The target is the inclusion body protein from Gammaproteobacteria.

Target sequence: MTSEPIKSPSSSVAAANNVLLIVDAESLLEKYPTPSMEAEKPTTISDGFIFVASGPPSEKNAKNDSKLTLTASNGKTFHIRGRTVSLIAEHSVVFYDMAVGDTKVLSPPKLQVSSGLTVPAPNPENPTQPGSHQADDHYWECTHLTPGVAACELSFLLVNQNCEVMGYFRWEVEVKLSA

Starting minibinder: QRRRRFTMELVDSYDDDNTSFRQYQLTNKDGDTSTINYRTEVEEDEDGEPVEHVTITQRRRLRRRQ

Backbone model:
């Protein structure tokens, strides 16, 4: 049997550049009370309802009005996940499409799913006995190819606590990539 | 629209060779909070391929308002 690749995790590949998009879903739904219910025709937004958390500790992005700055070396991979800020878990977010206008700067994003993970979860009624639940790990993967600016369209949906779709949205964002 | 805005703050972080941890706290003007923990760990599987384990947990302060 042939041996597999020689690279090890300790060779500076520790983690992809992780990006977390945090959606203020309730404010968004208040501003857009009748958003699109068609995934192919999402309601376009460029408002500052999305926080961006990225790995480098020196920079926190506030809510952006259509601009996102990411820092990574050429060839580094980004993993992009979404969550909501919803204070009582009223809504959840699913990013279902990501399009890049300049594929010389960012590779076309690909959805990756790892299913069947069991993760620990807090149990509020028994804090000393944490529970667990099954979860899939969903993320969008793309690669920083060249420093520059890429116009991106990030499409997401919001669901309520019964997994009913509340609306389909598209965030038009200019992503600046610097080395 | 002039809504109550959240602000986000990185309130804890930890890094070693294979682990990255970030704790973000989002707070609005009413003092409600949502805390998000983002942990990544990289290991090598038996095929020699790097495997990234990601844990994202969220804790919300639920206050009695009524």
């Amino acid at each position: 049997m042939t041996s597999e690749p020689i690279k090890s995790p300790s060779s500076s590949v520790a983690a992809a550049n992780n990006v977390l998009l945090i959606v203020d879903a309730e404010s968004l739904l208040e501003k857009y009370p009748t958003p699109s219910m068609e995934a192919e025709k999402p309601t376009t937004i460029s408002d500052g309802f999305i926080f961006v958390a990225s790995g480098p500790p020196s920079e926190k992005n506030a809510k952006n009005d259509s601009k996102l700055t990411l820092t990574a070396s050429n060839g580094k991979t980004f993993h992009i996940r979404g969550r909501t800020v919803s204070l009582i878990a009223e809504h959840s977010v699913v990013f279902y499409d990501m399009a890049v206008g300049d594929t010389k700067v960012l590779s076309p994003p690909k959805l990756q799913v790892s299913s069947g993970l069991t993760v620990p979860a807090p149990n509020p009624e028994n804090p000393t006995q944490p529970g667990s639940h099954q979860a899939d790990d969903h993320y969008w993967e793309c690669t920083h190819l060249t420093p520059g600016v890429a116009a991106c369209e990030l499409s997401f949906l919001l669901v309520n606590q019964n997994c009913e779709v509340m609306g389909y949205f598209r965030w038009e964002v200019e992503v600046k990539l610097s080395a | 629209q002039r809504r109550r805005r959240f602000t986000m703050e990185l309130v804890d972080s930890y890094d070693d060779d294979n682990t990255s941890f970030r704790q973000y706290q989002l707070t609005n003007k009413d003092g409600d909070t949502s805390t998000i923990n983002y942990r990544t760990e990289v290991e090598e599987d038996e095929d020699g391929e790097p495997v990234e384990h990601v844990t994202i947990t969220q804790r919300r302060r639920l206050r009695r308002r009524q």

All structures here are computer models, and the effects on binding are predicted from them rather than measured.

## Mutant 1: S20R/E44R

Binder S20 has no stable contact, and E44 grazes target K7. What happens when both become arginine?

Predicted binding is much stronger, and this mutant becomes the parent. R20 brushes target A16 and N18, and R44 brushes V13. The binder shifts, losing some packing while its Q58 gains a hydrogen bond to the backbone of target V85. The new pose may matter more than either arginine's faint contacts.

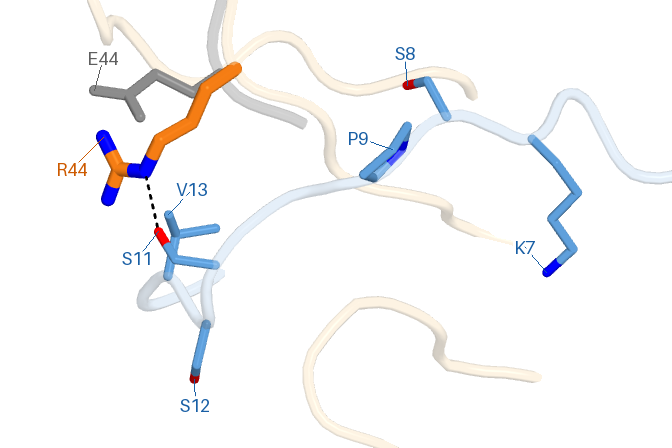
E44R near target K7, S12 and V13, with the old side chain gray, the new one orange and target residues blue. In every panel, a dashed line is a polar contact in that particular model; the text follows the consensus of the predictions, so the two can differ.

## Mutant 2: Q1M/R4L

Binder Q1 makes no lasting contact, while R4 lies against target G48 and F51 and hydrogen-bonds to the G48 backbone. How do two hydrophobic replacements fare?

The pair is predicted to be harmless but no improvement, so the parent stays. M1 skims target E30, L4 skims D24 and S27, and binder Y24 loses its hydrogen bond to the target G55 backbone. The lost contacts appear dispensable here.

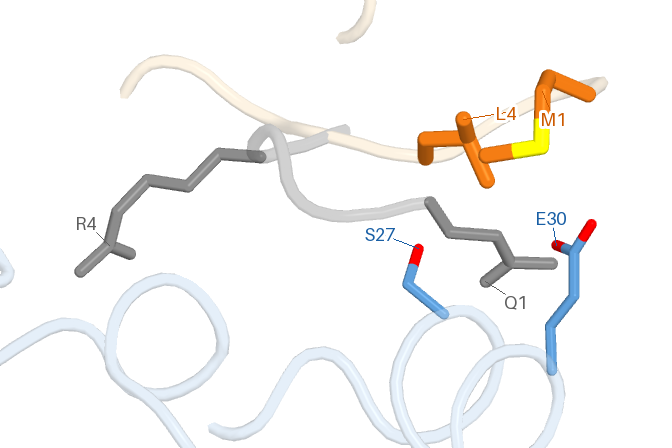
R4L and Q1M with target S27 and E30, the old binder overlaid on the new pose.

## Mutant 3: R4L/V54Y

Binder R4 touches target G48 and F51, and V54 rests against target R81. What if R4L comes with a tyrosine at 54?

This mutant ranks worse. L4 packs only against target G48, while Y54 keeps R81 and adds packing and a hydrogen bond with D137. Binder Y24 again loses its backbone bond, and P50 leaves target V13. Since R4L was tolerated before, suspicion falls on the bulky tyrosine, though it is not tested alone.

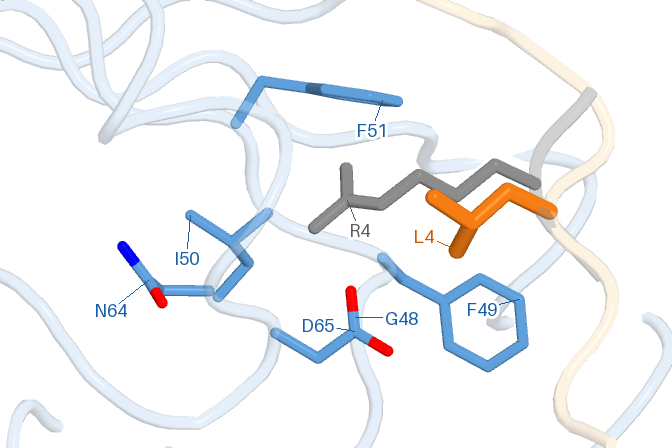
R4L near target G48, F49 and F51.

## Mutant 4: D17Y/Y24E

Binder D17 grazes target S12 and V13, while Y24 covers A53 and G55 and hydrogen-bonds to the G55 backbone. What do tyrosine and glutamate do in their places?

They are predicted to weaken binding greatly, and no reliable pose emerges. A charged glutamate may suit this small nonpolar patch poorly, but the loop mutation could also be responsible.

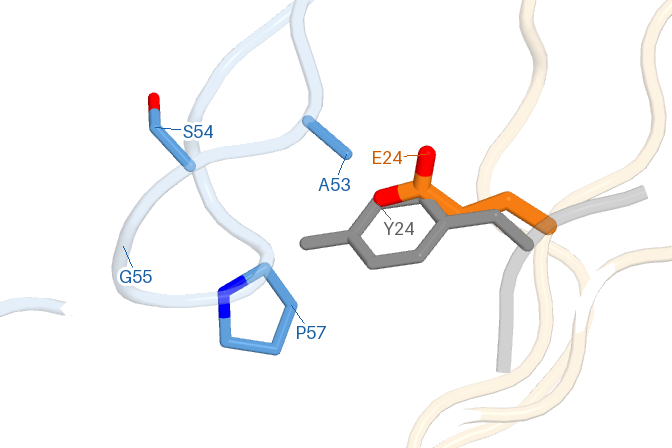
Y24E beside target A53, S54, G55 and P57.

## Mutant 5: T33K/R39T

Binder T33 just reaches target L87, and R39 has no consistent partner. Does changing them matter?

The mutant is expected to be a much weaker binder. The new residues touch no more than the old ones, but the pose moves. Binder E52 gains a hydrogen bond to target N18, while M8 leaves target A53, and Y24 and Y38 lose hydrogen bonds to target G55 and R81. The effect seems indirect, perhaps through the strand carrying both mutations.

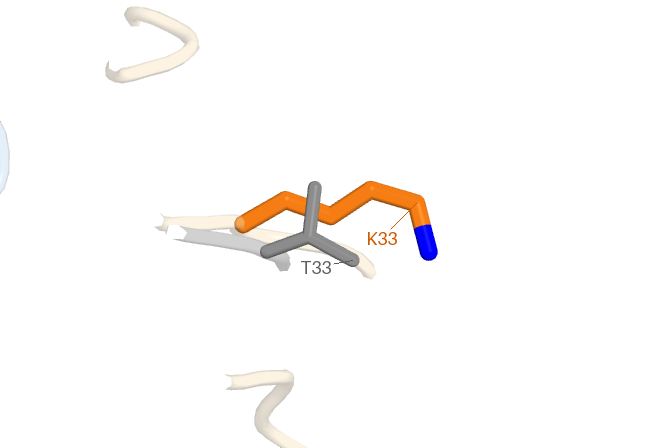
T33K, with no target residue close enough to draw.

## Mutant 6: R39M/V54I

Binder R39 makes no regular contact, and V54 leans on target R81. What follows from methionine and isoleucine here?

Predicted binding is far weaker. M39 finds no partner and I54 still meets R81. The hydrogen bond to target G55 passes from binder Y24 to R22, and P50 leaves target V13. These small changes hardly explain the drop, though both R39 replacements and both larger residues at 54 have now appeared in poorer mutants.

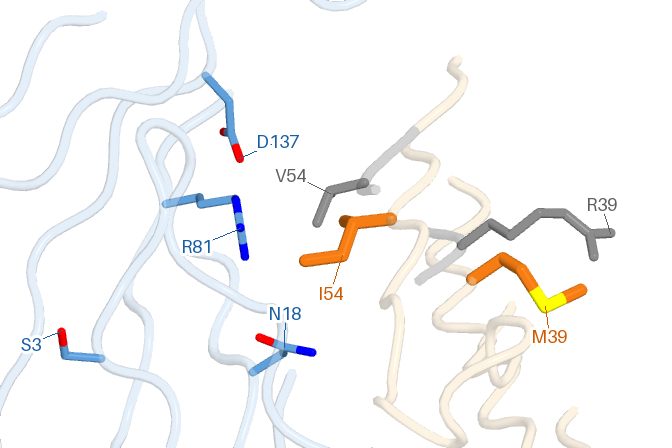
V54I and R39M with target N18, R81 and D137.

## Mutant 7: E43D/E52L

Binder E43 has no settled contact, while E52 lightly touches target A15, A16, N18 and H79. What is the effect of shortening one glutamate and making the other nonpolar?

The pair ranks far worse and yields no trustworthy pose. Leucine cannot offer side-chain hydrogen bonds to N18 or H79, a plausible cause, although E43D may contribute.

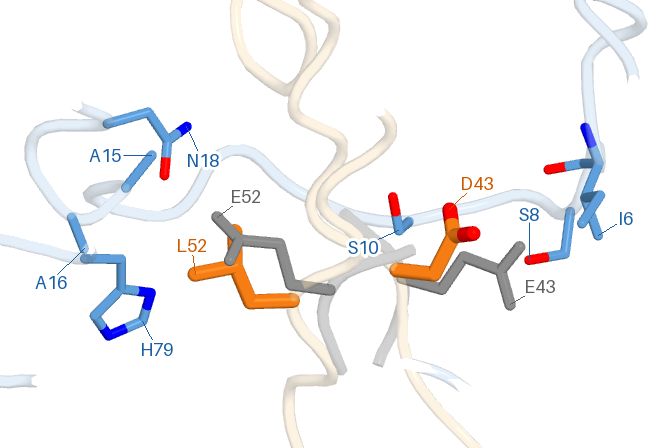
E52L and E43D overlaid on the earlier pose, with target A15, A16, N18 and H79.

## Mutant 8: R2S

Binder R2 brushes target K31. What does a serine do here?

R2S is predicted to strengthen binding and joins the parent. S2 makes no stable contact, and binder P50 loses its packing with target V13. The gain may come from removing a positive charge near the target's lysine.

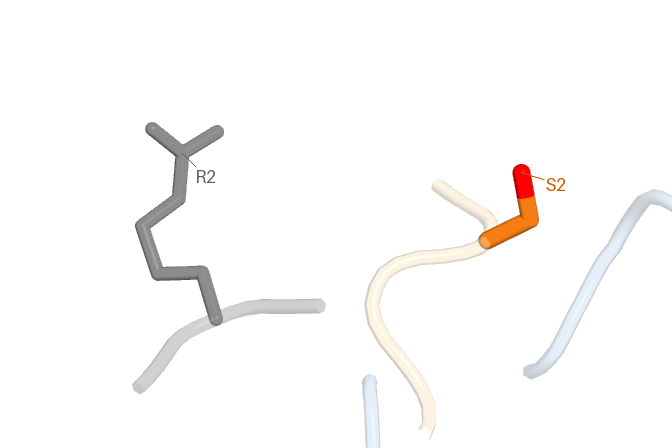
R2S, with the old binder overlaid on the new pose and no target residue near enough to draw.

## Mutant 9: D17P

Binder D17 sits in a loop, skimming target S11 and S12. How does proline fare?

It is predicted to be very harmful. P17 has no lasting contact, although binder R60 gains a hydrogen bond to the target V85 backbone. Losing such light contacts explains little, so the loop may need aspartate's charge or backbone preferences.

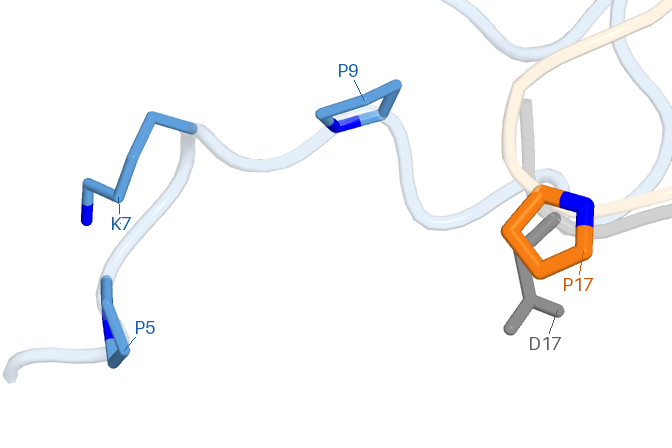
D17P with target P5, K7 and P9.

## Mutant 10: L26F

Binder L26 nestles against target I22 and F51. What does an aromatic ring change?

Predicted binding is about the same, and L26 is kept. F26 holds both contacts and adds target V85. Elsewhere, binder M8 reaches target P57 and Y38 bonds to target N18, but Q58 loses its bond to the V85 backbone. This hydrophobic patch appears to accept either side chain.

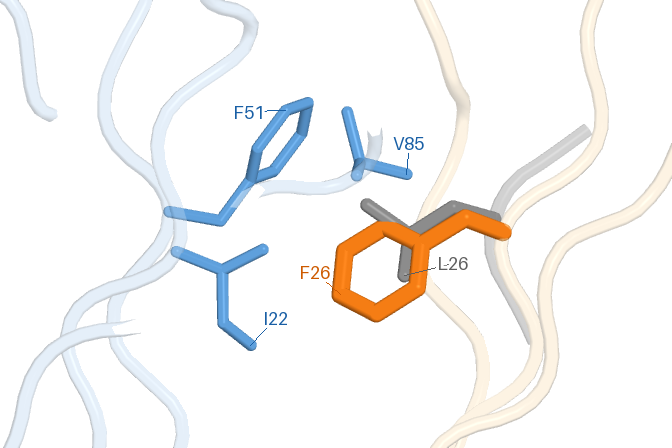
L26F against target I22, F51 and V85.

## Mutant 11: R5N

Binder R5 forms a salt bridge with target D24 and a hydrogen bond with S27. What happens with asparagine?

R5N is predicted to weaken binding. N5 only grazes D24, and the pose shifts. The shorter, neutral side chain probably lacks the reach and charge that suit this acidic region.

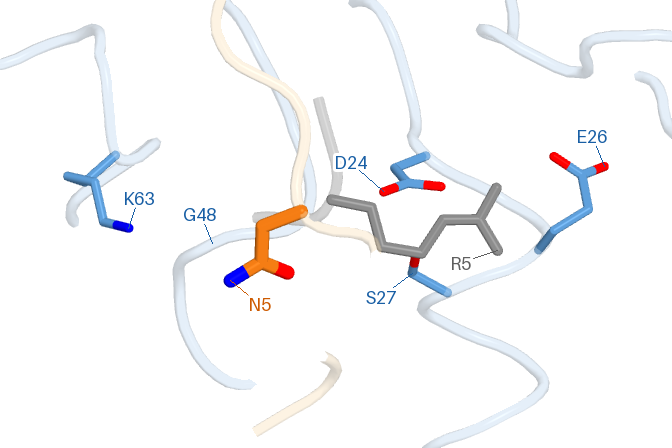
R5N near target D24, E26 and S27.

## Mutant 12: D17P/R60Y

Binder D17 skims target S11 and S12, while R60 lies on L87 and A89 and hydrogen-bonds to the S86 backbone. What if D17P is paired with tyrosine at 60?

The mutant ranks far worse. P17 brushes S12, and Y60 keeps the arginine's contacts while adding packing against S86. As the pose shifts, binder R4 gains a backbone hydrogen bond to target S27 but loses F51 and a salt bridge to D65, and binder F6 leaves target L87. D17P alone could account for the drop.

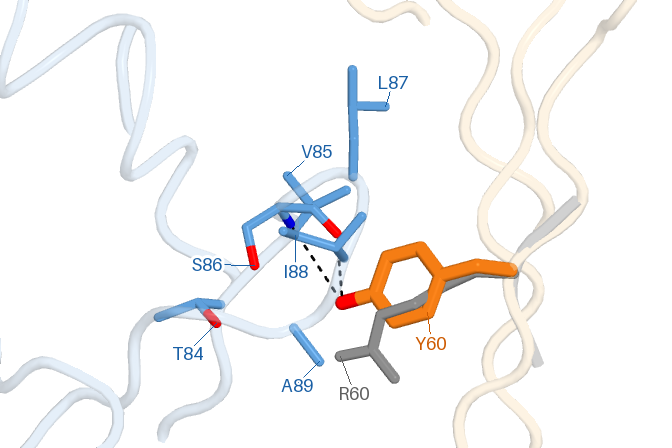
R60Y beside target S86, L87 and A89.

## Mutant 13: Y38M/V42I

Binder Y38 lies against target N18 and L20 and hydrogen-bonds to R81, while V42 has no stable contact. How do methionine and isoleucine compare?

The pair is predicted to be helpful and is carried forward. M38 packs only against N18, I42 remains without a partner, and binder R60 gains a hydrogen bond to the target V85 backbone. A flexible methionine may let the binder settle better, but the two mutations cannot be separated.

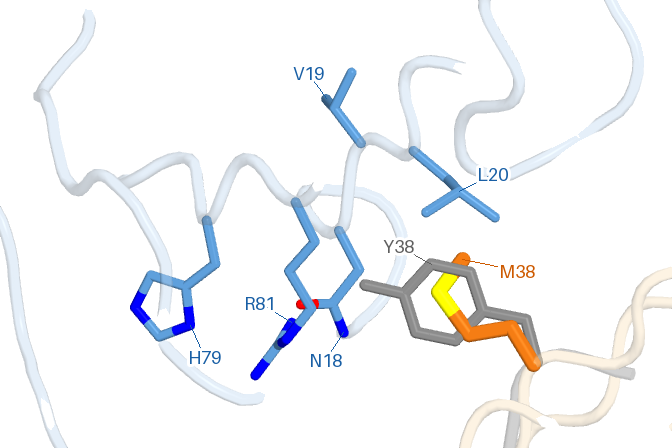
Y38M near target N18, L20 and R81.

## Mutant 14: N28Y/E52D

Binder N28 grazes target L87, and E52 now hydrogen-bonds to target N18. What do a larger residue at 28 and a shorter acid at 52 do?

Predicted binding is much weaker. Y28 brushes target V85, and D52 trades N18 for packing on A15 and a bond to the A16 backbone. The binder moves and makes some new packing, but its R5, F6 and L26 lose a salt bridge to target E30 and contacts with L87 and I22, respectively. Glutamate's length may matter, though N28Y clouds the comparison.

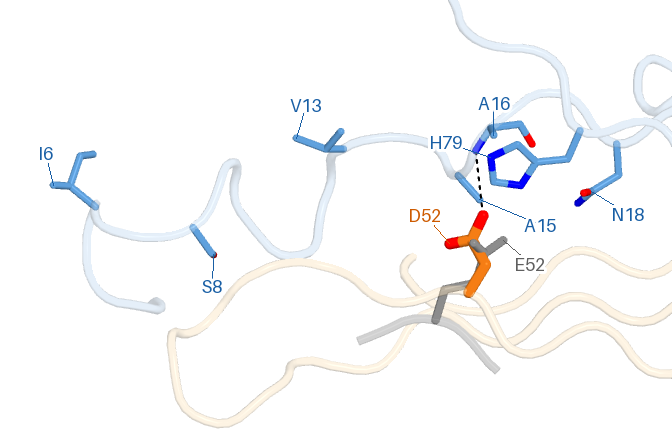
E52D near target A15, A16 and N18.

## Mutant 15: I56Y

Binder I56 packs against target R81 and R83. What does tyrosine bring?

I56Y ranks worse. Y56 packs against target L20 and R81 and hydrogen-bonds to R81, but leaves R83. Binder I36 and L62 pick up target L20 and I88, while Y24 loses its bond to target G55. The compact isoleucine may simply fit the two arginines better.

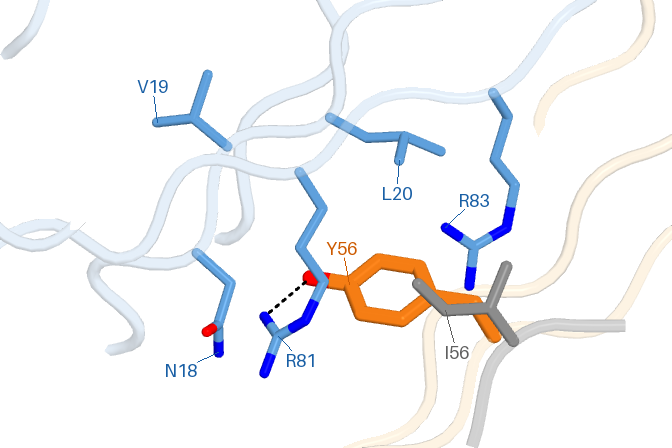
I56Y among target L20, R81 and R83.

## Mutant 16: R20Y/R60W

Binder R20 brushes target A15 and A16, while R60 bonds to the V85 and S86 backbone and rests on L87 and A89. What happens when both become aromatic?

The result is expected to be a far weaker binder, with no dependable pose. Tryptophan may be unable to reproduce the arginine's backbone bonds, but losing R20 could matter as much.

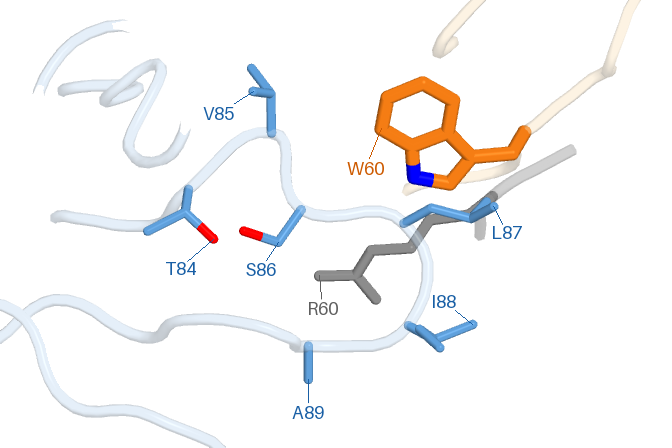
R60W beside target V85, S86, L87 and A89.

## Mutant 17: I36V/E52A

Binder I36 contacts target I22, and E52 hydrogen-bonds to target N18. What does trimming both do?

It is predicted to weaken binding sharply, leaving the pose uncertain. Alanine cannot make the bond to N18, and valine may fall short of I22. All three E52 replacements have fared badly, each alongside another mutation.

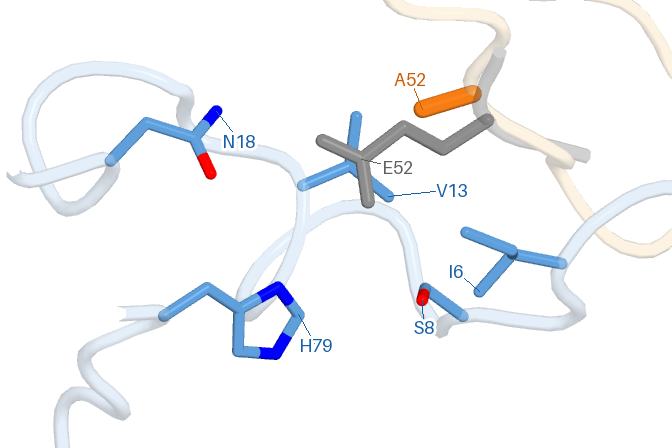
E52A overlaid on the earlier pose, near target N18 and H79.

## Mutant 18: R5K/Y24L

Binder R5 packs and hydrogen-bonds with target S27 and forms a salt bridge with E30, while Y24 covers A53 and bonds to the G55 backbone. How do lysine and leucine fare?

They rank far worse, and no convincing pose is found. Lysine keeps the charge without arginine's broad hydrogen-bonding group, and leucine lacks tyrosine's ring and hydroxyl. Either loss could be the cause.

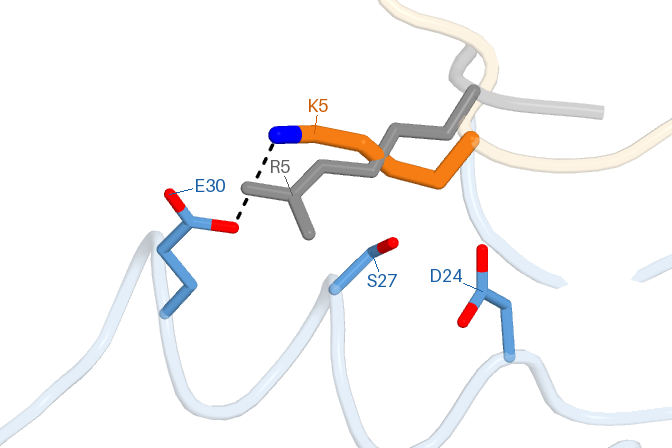
R5K near target D24, S27 and E30.

## What the target wants

The best design is mutant 13, which carries R2S/S20R/Y38M/V42I/E44R. It ranks far better than the start, and its interface is modelled with confidence.

Final sequence: QSRRRFTMELVDSYDDDNTRFRQYQLTNKDGDTSTINMRTEIERDEDGEPVEHVTITQRRRLRRRQ

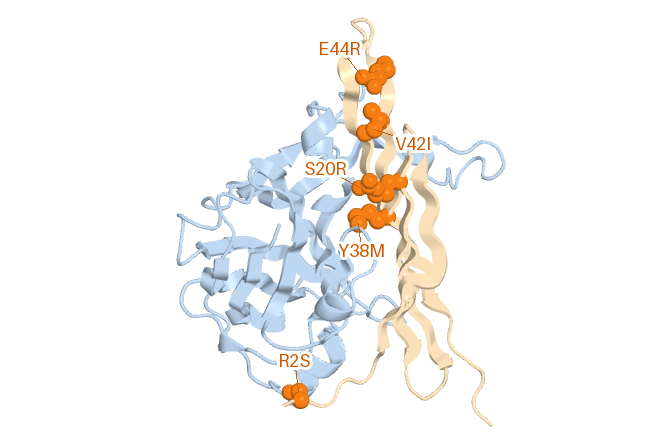
The final complex, with the target pale blue, the binder pale orange and side chains that differ from the start as orange spheres.

The predictions favor a hydrophobic center, with binder F6, M8, L26 and I36 covering target I22, F51, A53, V85 and L87. Position 26 accepts leucine or phenylalanine. Binder V54 and I56 supply compact nonpolar side chains against target R81 and R83.

Around this center, the favored design has long polar side chains: binder R5 for target S27 and E30, E52 for target N18, and Q58 and R60 for the target backbone from T84 to S86. Binder Y24 offers a ring and a hydrogen bond at target A53 and G55. The predictions also prefer serine to arginine at 2, and favor R20 with R44 and M38 with I42 as pairs.

On the binder, they argue against proline at 17, asparagine at 5 and tyrosine at 56. They also discourage replacing Y24, R39, E52 or R60 and enlarging V54, though that evidence comes only from double mutants. Extra contacts from a larger side chain do not by themselves improve predicted binding.